Designing a minibinder against an AMMECR1 domain-containing protein

The target is an AMMECR1 domain-containing protein from the Parcubacteria group.

Target sequence: MNAPAKLAKMVAEYYVKTQTAPDLSGQQPAELLLQRACYVYLYQKPGQRLRAVFGRPLPQCNNLAQEITANTIAAISQSKHITIRRADLSSISYSVAVLDAVQRINDYHHLDPHRYGLYLLSDQGKTSVILPQRPGIETAQDQFATALRESGINLRQEAISLYRFGVQYYD

Starting binder sequence: DKDFDDLSADELFAVLILYLEGLREGEIDVSAKIRDAVLRSDGTYYVEFSNGVTVSASSKRTSRSGLNFAKSVDRR

Predicted starting complex, target first:
């Protein structure tokens, strides 16, 4: 288990057991000290059924360790799925998607849903995030249509910004 | 003609392409909104931006050629 997934596991177990956030006072590996956005996924073993997920396309914390901690707790506390309990912990696996910095797009040829995610933002604060390799999305057209639908953006009333981002998964 | 509200997802992607080309060519800036868009019966997309710039292009366009920008006299 790599450092991002190991941290997500420790945070999830601590939070489920104590209902409090763990203290990150210990030394963190250097890869966790860079400022990065992430998504944290909790899966049920076997079969990899998604139990919880939370993330944001822009970093909200000073470093990735803090980001993983906050997002793991948010995934558990805001989950639409059945509550994760202590007895569940031994059957949970963790995946962390670490995002590269978002890059603004002004050329549609830079869209590639197999390689890049899409972050769509309006001037009224509506957003959507579509990660790369999302099932059911094969083309840039599919990716944009999905992003537009999920955001609720009205193109007549709202100026939009498009950003792409790469993702590295840790599990 | 198909009005903005009647455009399919595929047709809205064509409108997005024209928006992104307007940004890349410097005809609009990031504050611009798509005031109107239509797919005319001859297969031409026509898009008007909030700064009064318009762009037209064939629905069969496969390159940047055939992209036509113009300014309207009433920019608000």
């Amino acid at each position: 288990m790599n450092a991002p997934a190991k941290l997500a596991k420790m945070v999830a177990e601590y939070y489920v057991k104590t209902q409090t956030a763990p203290d990150l006072s210990g030394q963190q590996p250097a890869e966790l000290l860079l400022q990065r956005a992430c998504y944290v996924y909790l899966y049920q073993k076997p079969g990899q059924r998604l139990r919880a997920v939370f993330g944001r396309p822009l970093p909200q914390c000073n470093n990735l360790a803090q980001e993983i901690t906050a997002n793991t707790i948010a995934a558990i506390s805001q989950s639409k799925h059945i509550t994760i309990r202590r007895a569940d912990l031994s059957s949970i696996s963790y995946s962390v998607a670490v995002l590269d910095a978002v890059q603004r797009i002004n050329d549609y040829h830079h869209l590639d849903p197999h390689r890049y995610g899409l972050y769509l933002l309006s001037d009224q604060g509506k957003t959507s995030v579509i990660l790369p390799q999302r099932p059911g999305i094969e083309t840039a057209q599919d990716q944009f249509a999905t992003a537009l639908r999920e955001s609720g953006i009205n193109l007549r009333q709202e100026a939009i910004s498009l950003y792409r981002f790469g993702v590295q998964y840790y599990d | 003609d198909k009005d903005f509200d009647d455009l399919s997802a595929d047709e809205l992607f064509a409108v997005l392409i024209l928006y992104l080309e307007g940004l890349r060519e410097g005809e609009i800036d990031v504050s611009a909104k798509i005031r109107d868009a239509v797919l005319r019966s001859d297969g031409t997309y026509y898009v008007e931006f909030s700064n009064g710039v318009t762009v037209s292009a064939s629905s069969k366009r496969t390159s940047r050629s055939g992209l036509n920008f113009a300014k309207s006299v009433d920019r608000r």

All structures and binding changes here are computed predictions, not laboratory measurements.

Step 1. The starting binder is the first reference. Its helix residue I17 rests against target Y108, and its loop residue I34 grazes target L155 and R156. True or false: I17L with I34F would boost predicted affinity.

Prediction: False; affinity goes down, and the binder has no reliable placement. Leucine is a mild replacement, so the bulky ring at 34 may be the larger disturbance, though the pair cannot be separated.

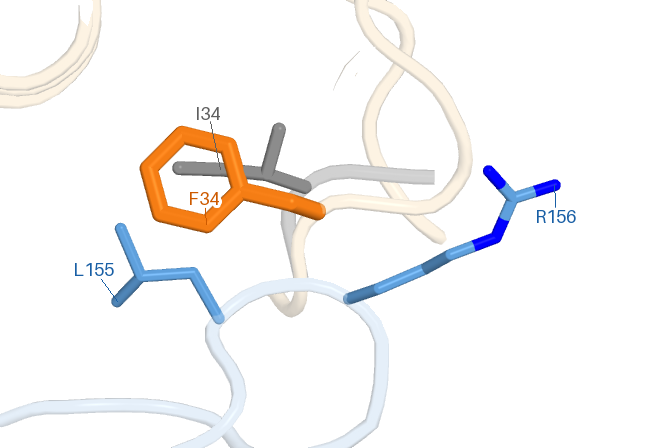
Binder I34F near target L155 and R156, with the old side chain gray, the new one orange and target residues blue. Each close-up shows one of several predicted models, with close polar atoms joined by dashes; some don't hold up in repeat predictions, and the text doesn't count them.

Step 2. In the binder's helix, L12 lightly touches target F144, L148 and L155, while L20 lies against N106 and Y108. Suppose someone swaps in L12V and L20N. Is that an upgrade?

Prediction: No, a large downgrade, with no dependable pose. Valine is shorter and asparagine polar, so both probably weaken the helix's hydrophobic face.

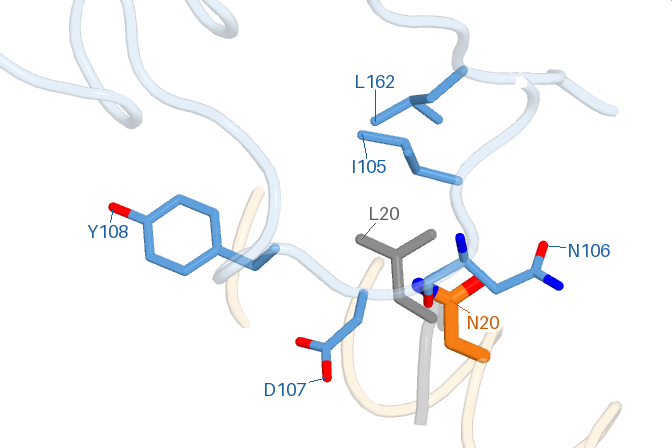
Binder L20N with target I105, N106, D107, Y108 and L162.

Step 3. Binder I17 and L20, about a helical turn apart, both contact target Y108. Is the I17G and L20S variant an improvement over the reference?

Prediction: No, it binds less well, and its position is uncertain. These small residues likely leave the tyrosine ring uncovered, and glycine may also loosen the helix.

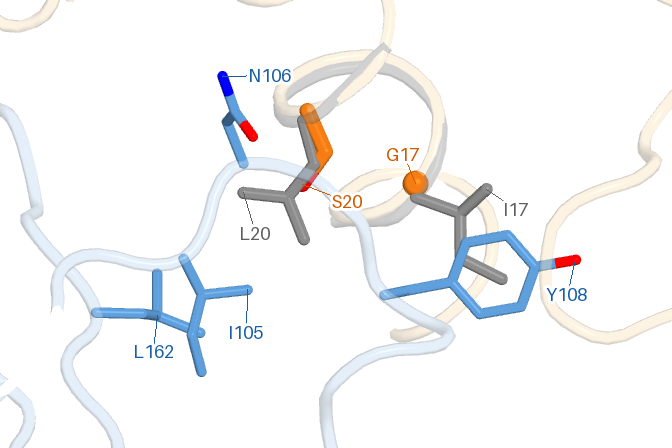
Binder L20S and I17G, overlaid on the earlier pose, with target I105, N106, Y108 and L162.

Step 4. Binder L12 sits at the edge of target F144, L148 and L155, and loop residue V30 leans on target R104. True or false: L12A with V30I would boost predicted affinity.

Prediction: False; affinity falls sharply, and no convincing complex forms. Both variants that shorten L12 fare badly, suggesting that its reach matters, although each carries a second replacement.

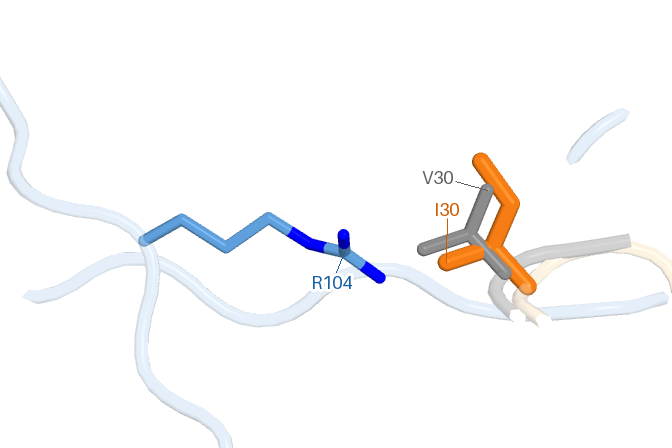
Binder V30I beside target R104.

Step 5. Binder V30 offers a nonpolar side chain to target R104, and loop residue G66 has no steady target contact. Would swapping in V30E and G66N be an upgrade?

Prediction: Yes, an upgrade, and both replacements enter the reference. E30 forms a salt bridge with R104, and N66 brushes Y108. Binder F13 also reaches Y108, binder L67 makes a backbone hydrogen bond to it, and binder R24 meets target N106. Charge pairing and a better seated loop could each contribute.

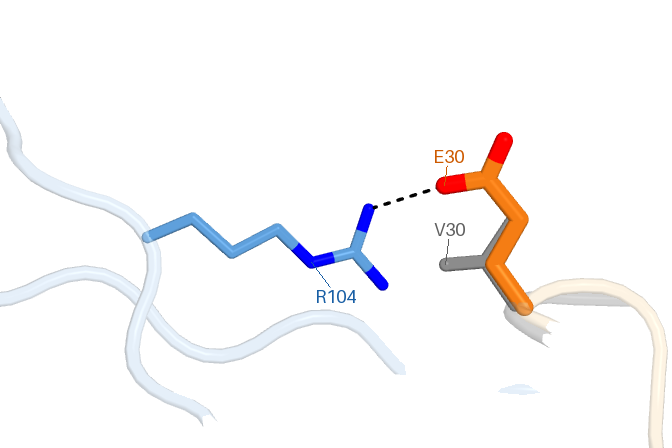
Binder V30E beside target R104.

Step 6. Binder helix residue F13 spans target Y108, L111, A140, Q141 and F144, while E30 pairs with R104. Is the F13L and E30R variant an improvement?

Prediction: No, it is a setback for binding. L13 keeps only Y108 and Q141, and R30 puts positive charge beside R104. New hydrogen bonds from binder D10 and I34 apparently cannot offset the thinner packing and the repulsion.

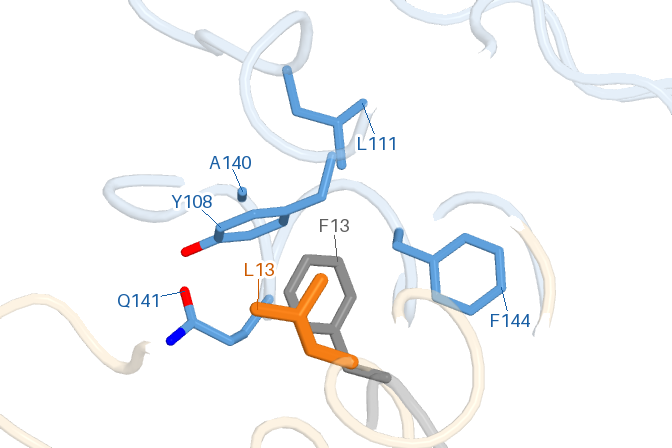
Binder F13L with target Y108, L111, A140, Q141 and F144.

Step 7. Binder loop residue F4 lies against target L155 and R156, and strand residue D36 forms a salt bridge with R156. True or false: F4L with D36P would boost predicted affinity.

Prediction: False; affinity drops steeply. L4 keeps both neighbors and binder L12 gains contact with F144 and A145, but P36 touches R156 without a salt bridge, and binder F13 loses F144. Proline is the likelier cause, since it removes the charge and can distort a strand.

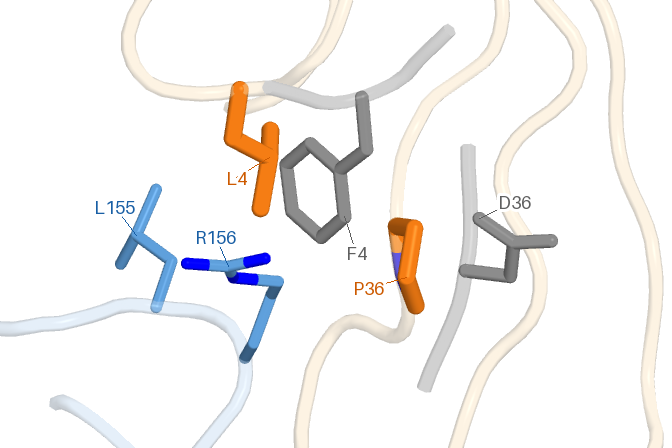
Binder F4L and D36P with target L155 and R156.

Step 8. Binder F13 covers the patch from target Y108 to F144, and I17 also contacts Y108. Suppose someone swaps in F13Y and I17L. Is that an upgrade?

Prediction: No, more of a wash, so the reference stays. Y13 keeps the patch except Y108, while L17 only skims Y108 and L111. Binder D10 gains a hydrogen bond to Q141, and binder K33 loses one to the Q157 backbone. Retaining an aromatic ring and a branched hydrocarbon probably preserves most of the fit.

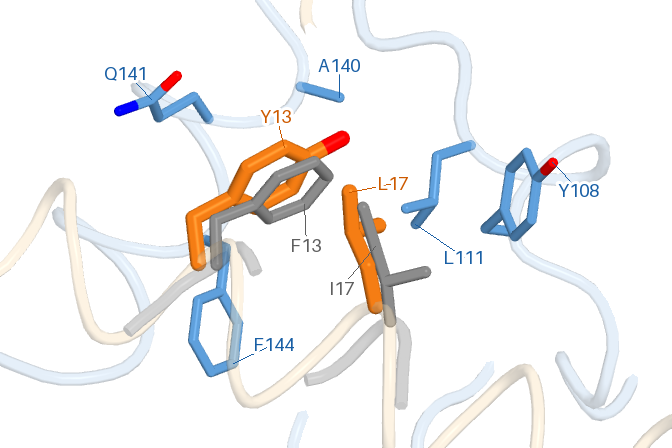
Binder F13Y and I17L with target Y108, L111, A140, Q141 and F144.

Step 9. Binder strand residue R35 makes a backbone hydrogen bond to target R156, while loop residue R64 has no lasting contact. Is the R35E and R64A variant an improvement?

Prediction: Yes, binding improves, and this becomes the reference. E35 keeps the backbone bond, A64 stays clear of the target, and binder K33's bond to Q157 is absent. The contacts do not explain the gain; less positive charge near R156 is one possibility.

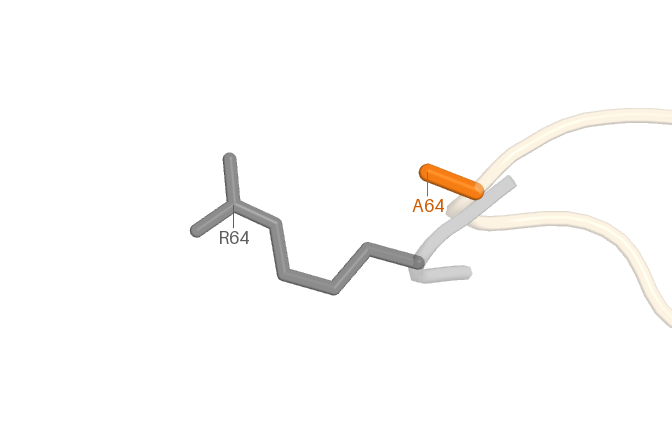
Binder R64A, with the old binder overlaid on the new pose and no target residue close enough to draw.

Step 10. Binder loop residue D5 now only grazes target R156, while F13 still touches Y108, L111, A140, Q141 and F144. True or false: D5L with F13L would boost predicted affinity.

Prediction: False; affinity goes far down, and the pose becomes unreliable. F13L appears in a weaker variant again, suggesting that leucine cannot cover the ring's patch. Losing an acid near R156 may add to the cost.

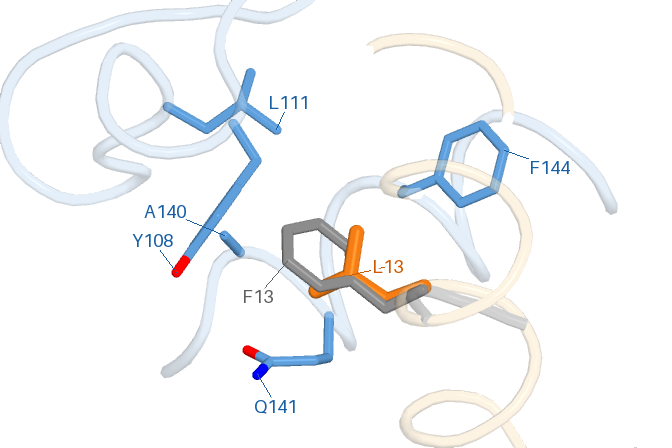
Binder F13L, overlaid on the earlier pose, with target Y108, L111, A140, Q141 and F144.

Step 11. Binder helix residue R24 rests on target N106 and hydrogen bonds to its backbone. Binder loop residue K33 runs along target Q157, E158 and A159. Would swapping in R24T and K33N be an upgrade?

Prediction: No, a major downgrade. T24 keeps the hydrogen bond but not the packing, and N33 keeps its neighbors while bonding to the R156 backbone. Binder I34 gains a backbone bond to L155 as E35 loses its own to R156. The loop may have shifted, but these exchanges do not account for so large a loss.

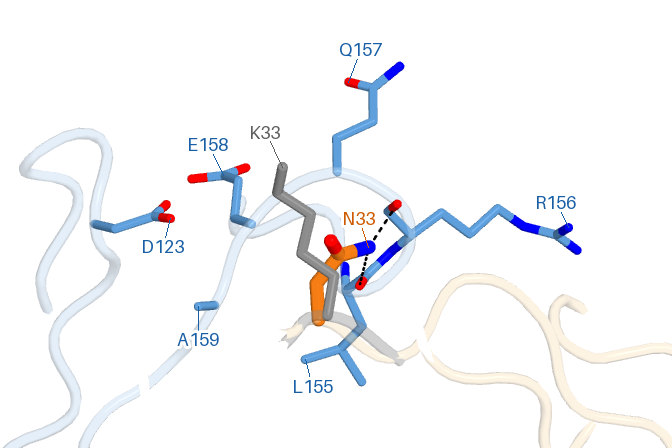
Binder K33N with target D123 and L155 through A159.

Step 12. Binder F4 contacts target L155 and R156, and R24 both touches and hydrogen bonds to N106. Is the F4L and R24Q variant an improvement?

Prediction: Yes, an improvement in binding, and both replacements carry forward. L4 keeps its neighbors and Q24 keeps the hydrogen bond, though E35's bond to R156 disappears. Binder L12 now settles against F144, A145 and L148. Step 7 shows a similar shift, so the smaller residue at 4 may let the helix sit closer, though Q24 could share the credit.

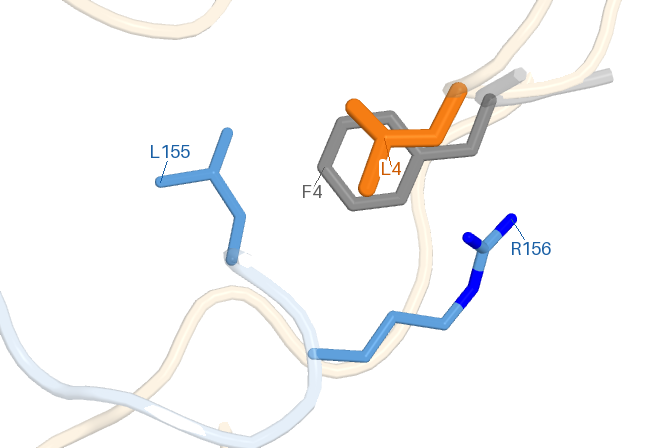
Binder F4L with target L155 and R156.

Step 13. Binder K33 lies along target R156 through A159, and loop residue L67 makes a backbone hydrogen bond to Y108. True or false: K33A with L67P would boost predicted affinity.

Prediction: False; affinity stays level, and the reference is unchanged. A33 touches only E158, P67 merely brushes Y108, and binder N66 loses a hydrogen bond it has with target H109 in the reference. These loop contacts seem to be dispensable.

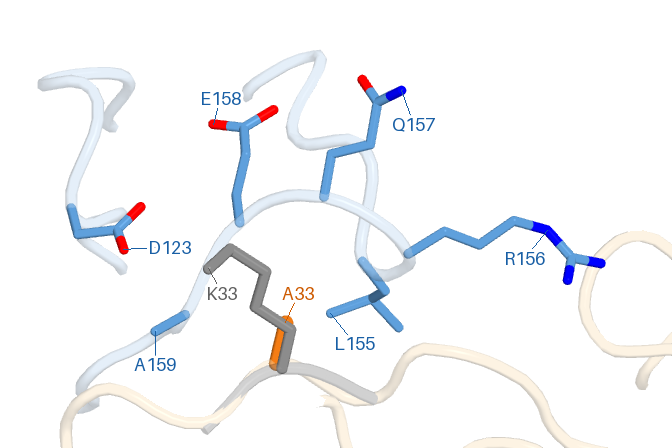
Binder K33A with target D123 and L155 through A159.

Step 14. In the binder's helix, L12 contacts target F144, A145 and L148, and L16 contacts F144 and L162. Suppose someone swaps in L12K and L16Q. Is that an upgrade?

Prediction: No, a severe downgrade, leaving no trustworthy pose. Burying a charge and a polar amide against this hydrophobic surface would probably cost their bonds to water with little in return.

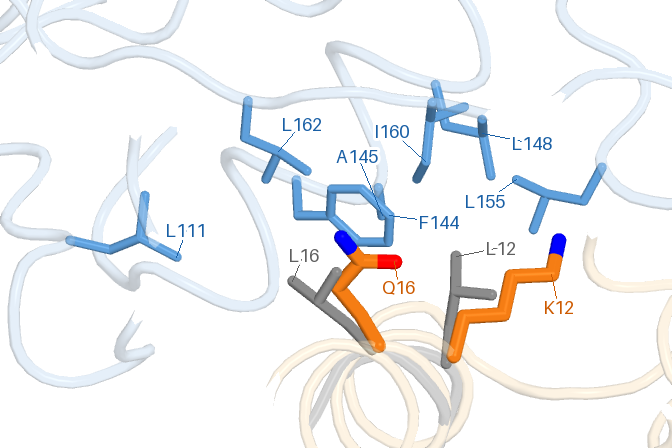
Binder L16Q and L12K, overlaid on the earlier pose, with target L111, F144, A145, L148, L155, I160 and L162.

Step 15. Binder L4 sits against target L155 and R156, and D5 again forms a salt bridge with R156. Is the L4W and D5W variant an improvement?

Prediction: No, it is a long way backward. W4 keeps both neighbors, but W5 hardly reaches R156 and cannot pair with its charge. Binder L12 loses A145, K33 loses R156 and I34 loses L155, suggesting that the large rings push nearby residues away.

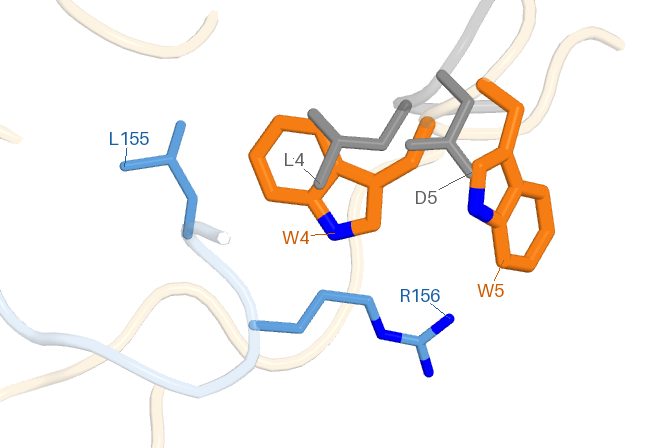
Binder L4W and D5W with target L155 and R156.

The best design is the reference from step 12, carrying F4L, R24Q, V30E, R35E, R64A and G66N. It is predicted to bind far better than the start, with a confidently modelled interface.

Final binder sequence: DKDLDDLSADELFAVLILYLEGLQEGEIDESAKIEDAVLRSDGTYYVEFSNGVTVSASSKRTSASNLNFAKSVDRR

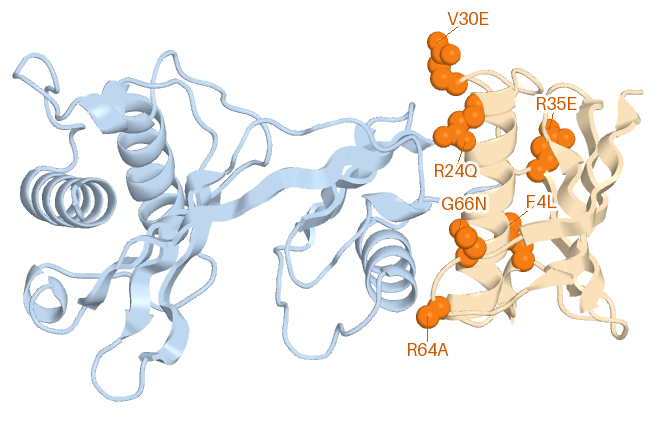
The final complex, with the target pale blue, the binder pale orange and side chains that differ from the start as orange spheres.

The predictions favor a binder helix with a continuous hydrophobic face. That means leucines at 12 and 16 against target F144 and its neighbors, an aromatic ring at 13 over L111, A140, Q141 and F144, and branched hydrocarbons at 17 and 20 against Y108. Binder Y19 contacts target I160 and bonds to its backbone throughout from start to final design, but no replacement tests it.

Around that face, the predictions favor leucine at 4 beside target L155, acids at 5 and 36 near R156, and glutamine at 24 for the N106 backbone. Glutamate at 30 suits R104, although that salt bridge, like the one from D36, is not among the final contacts. Because the replacements come in pairs, these individual preferences are inferences. The predictions weigh against small or polar residues in the hydrophobic face, leucine at 13, positive charge facing R104, proline at 36 and paired tryptophans at 4 and 5.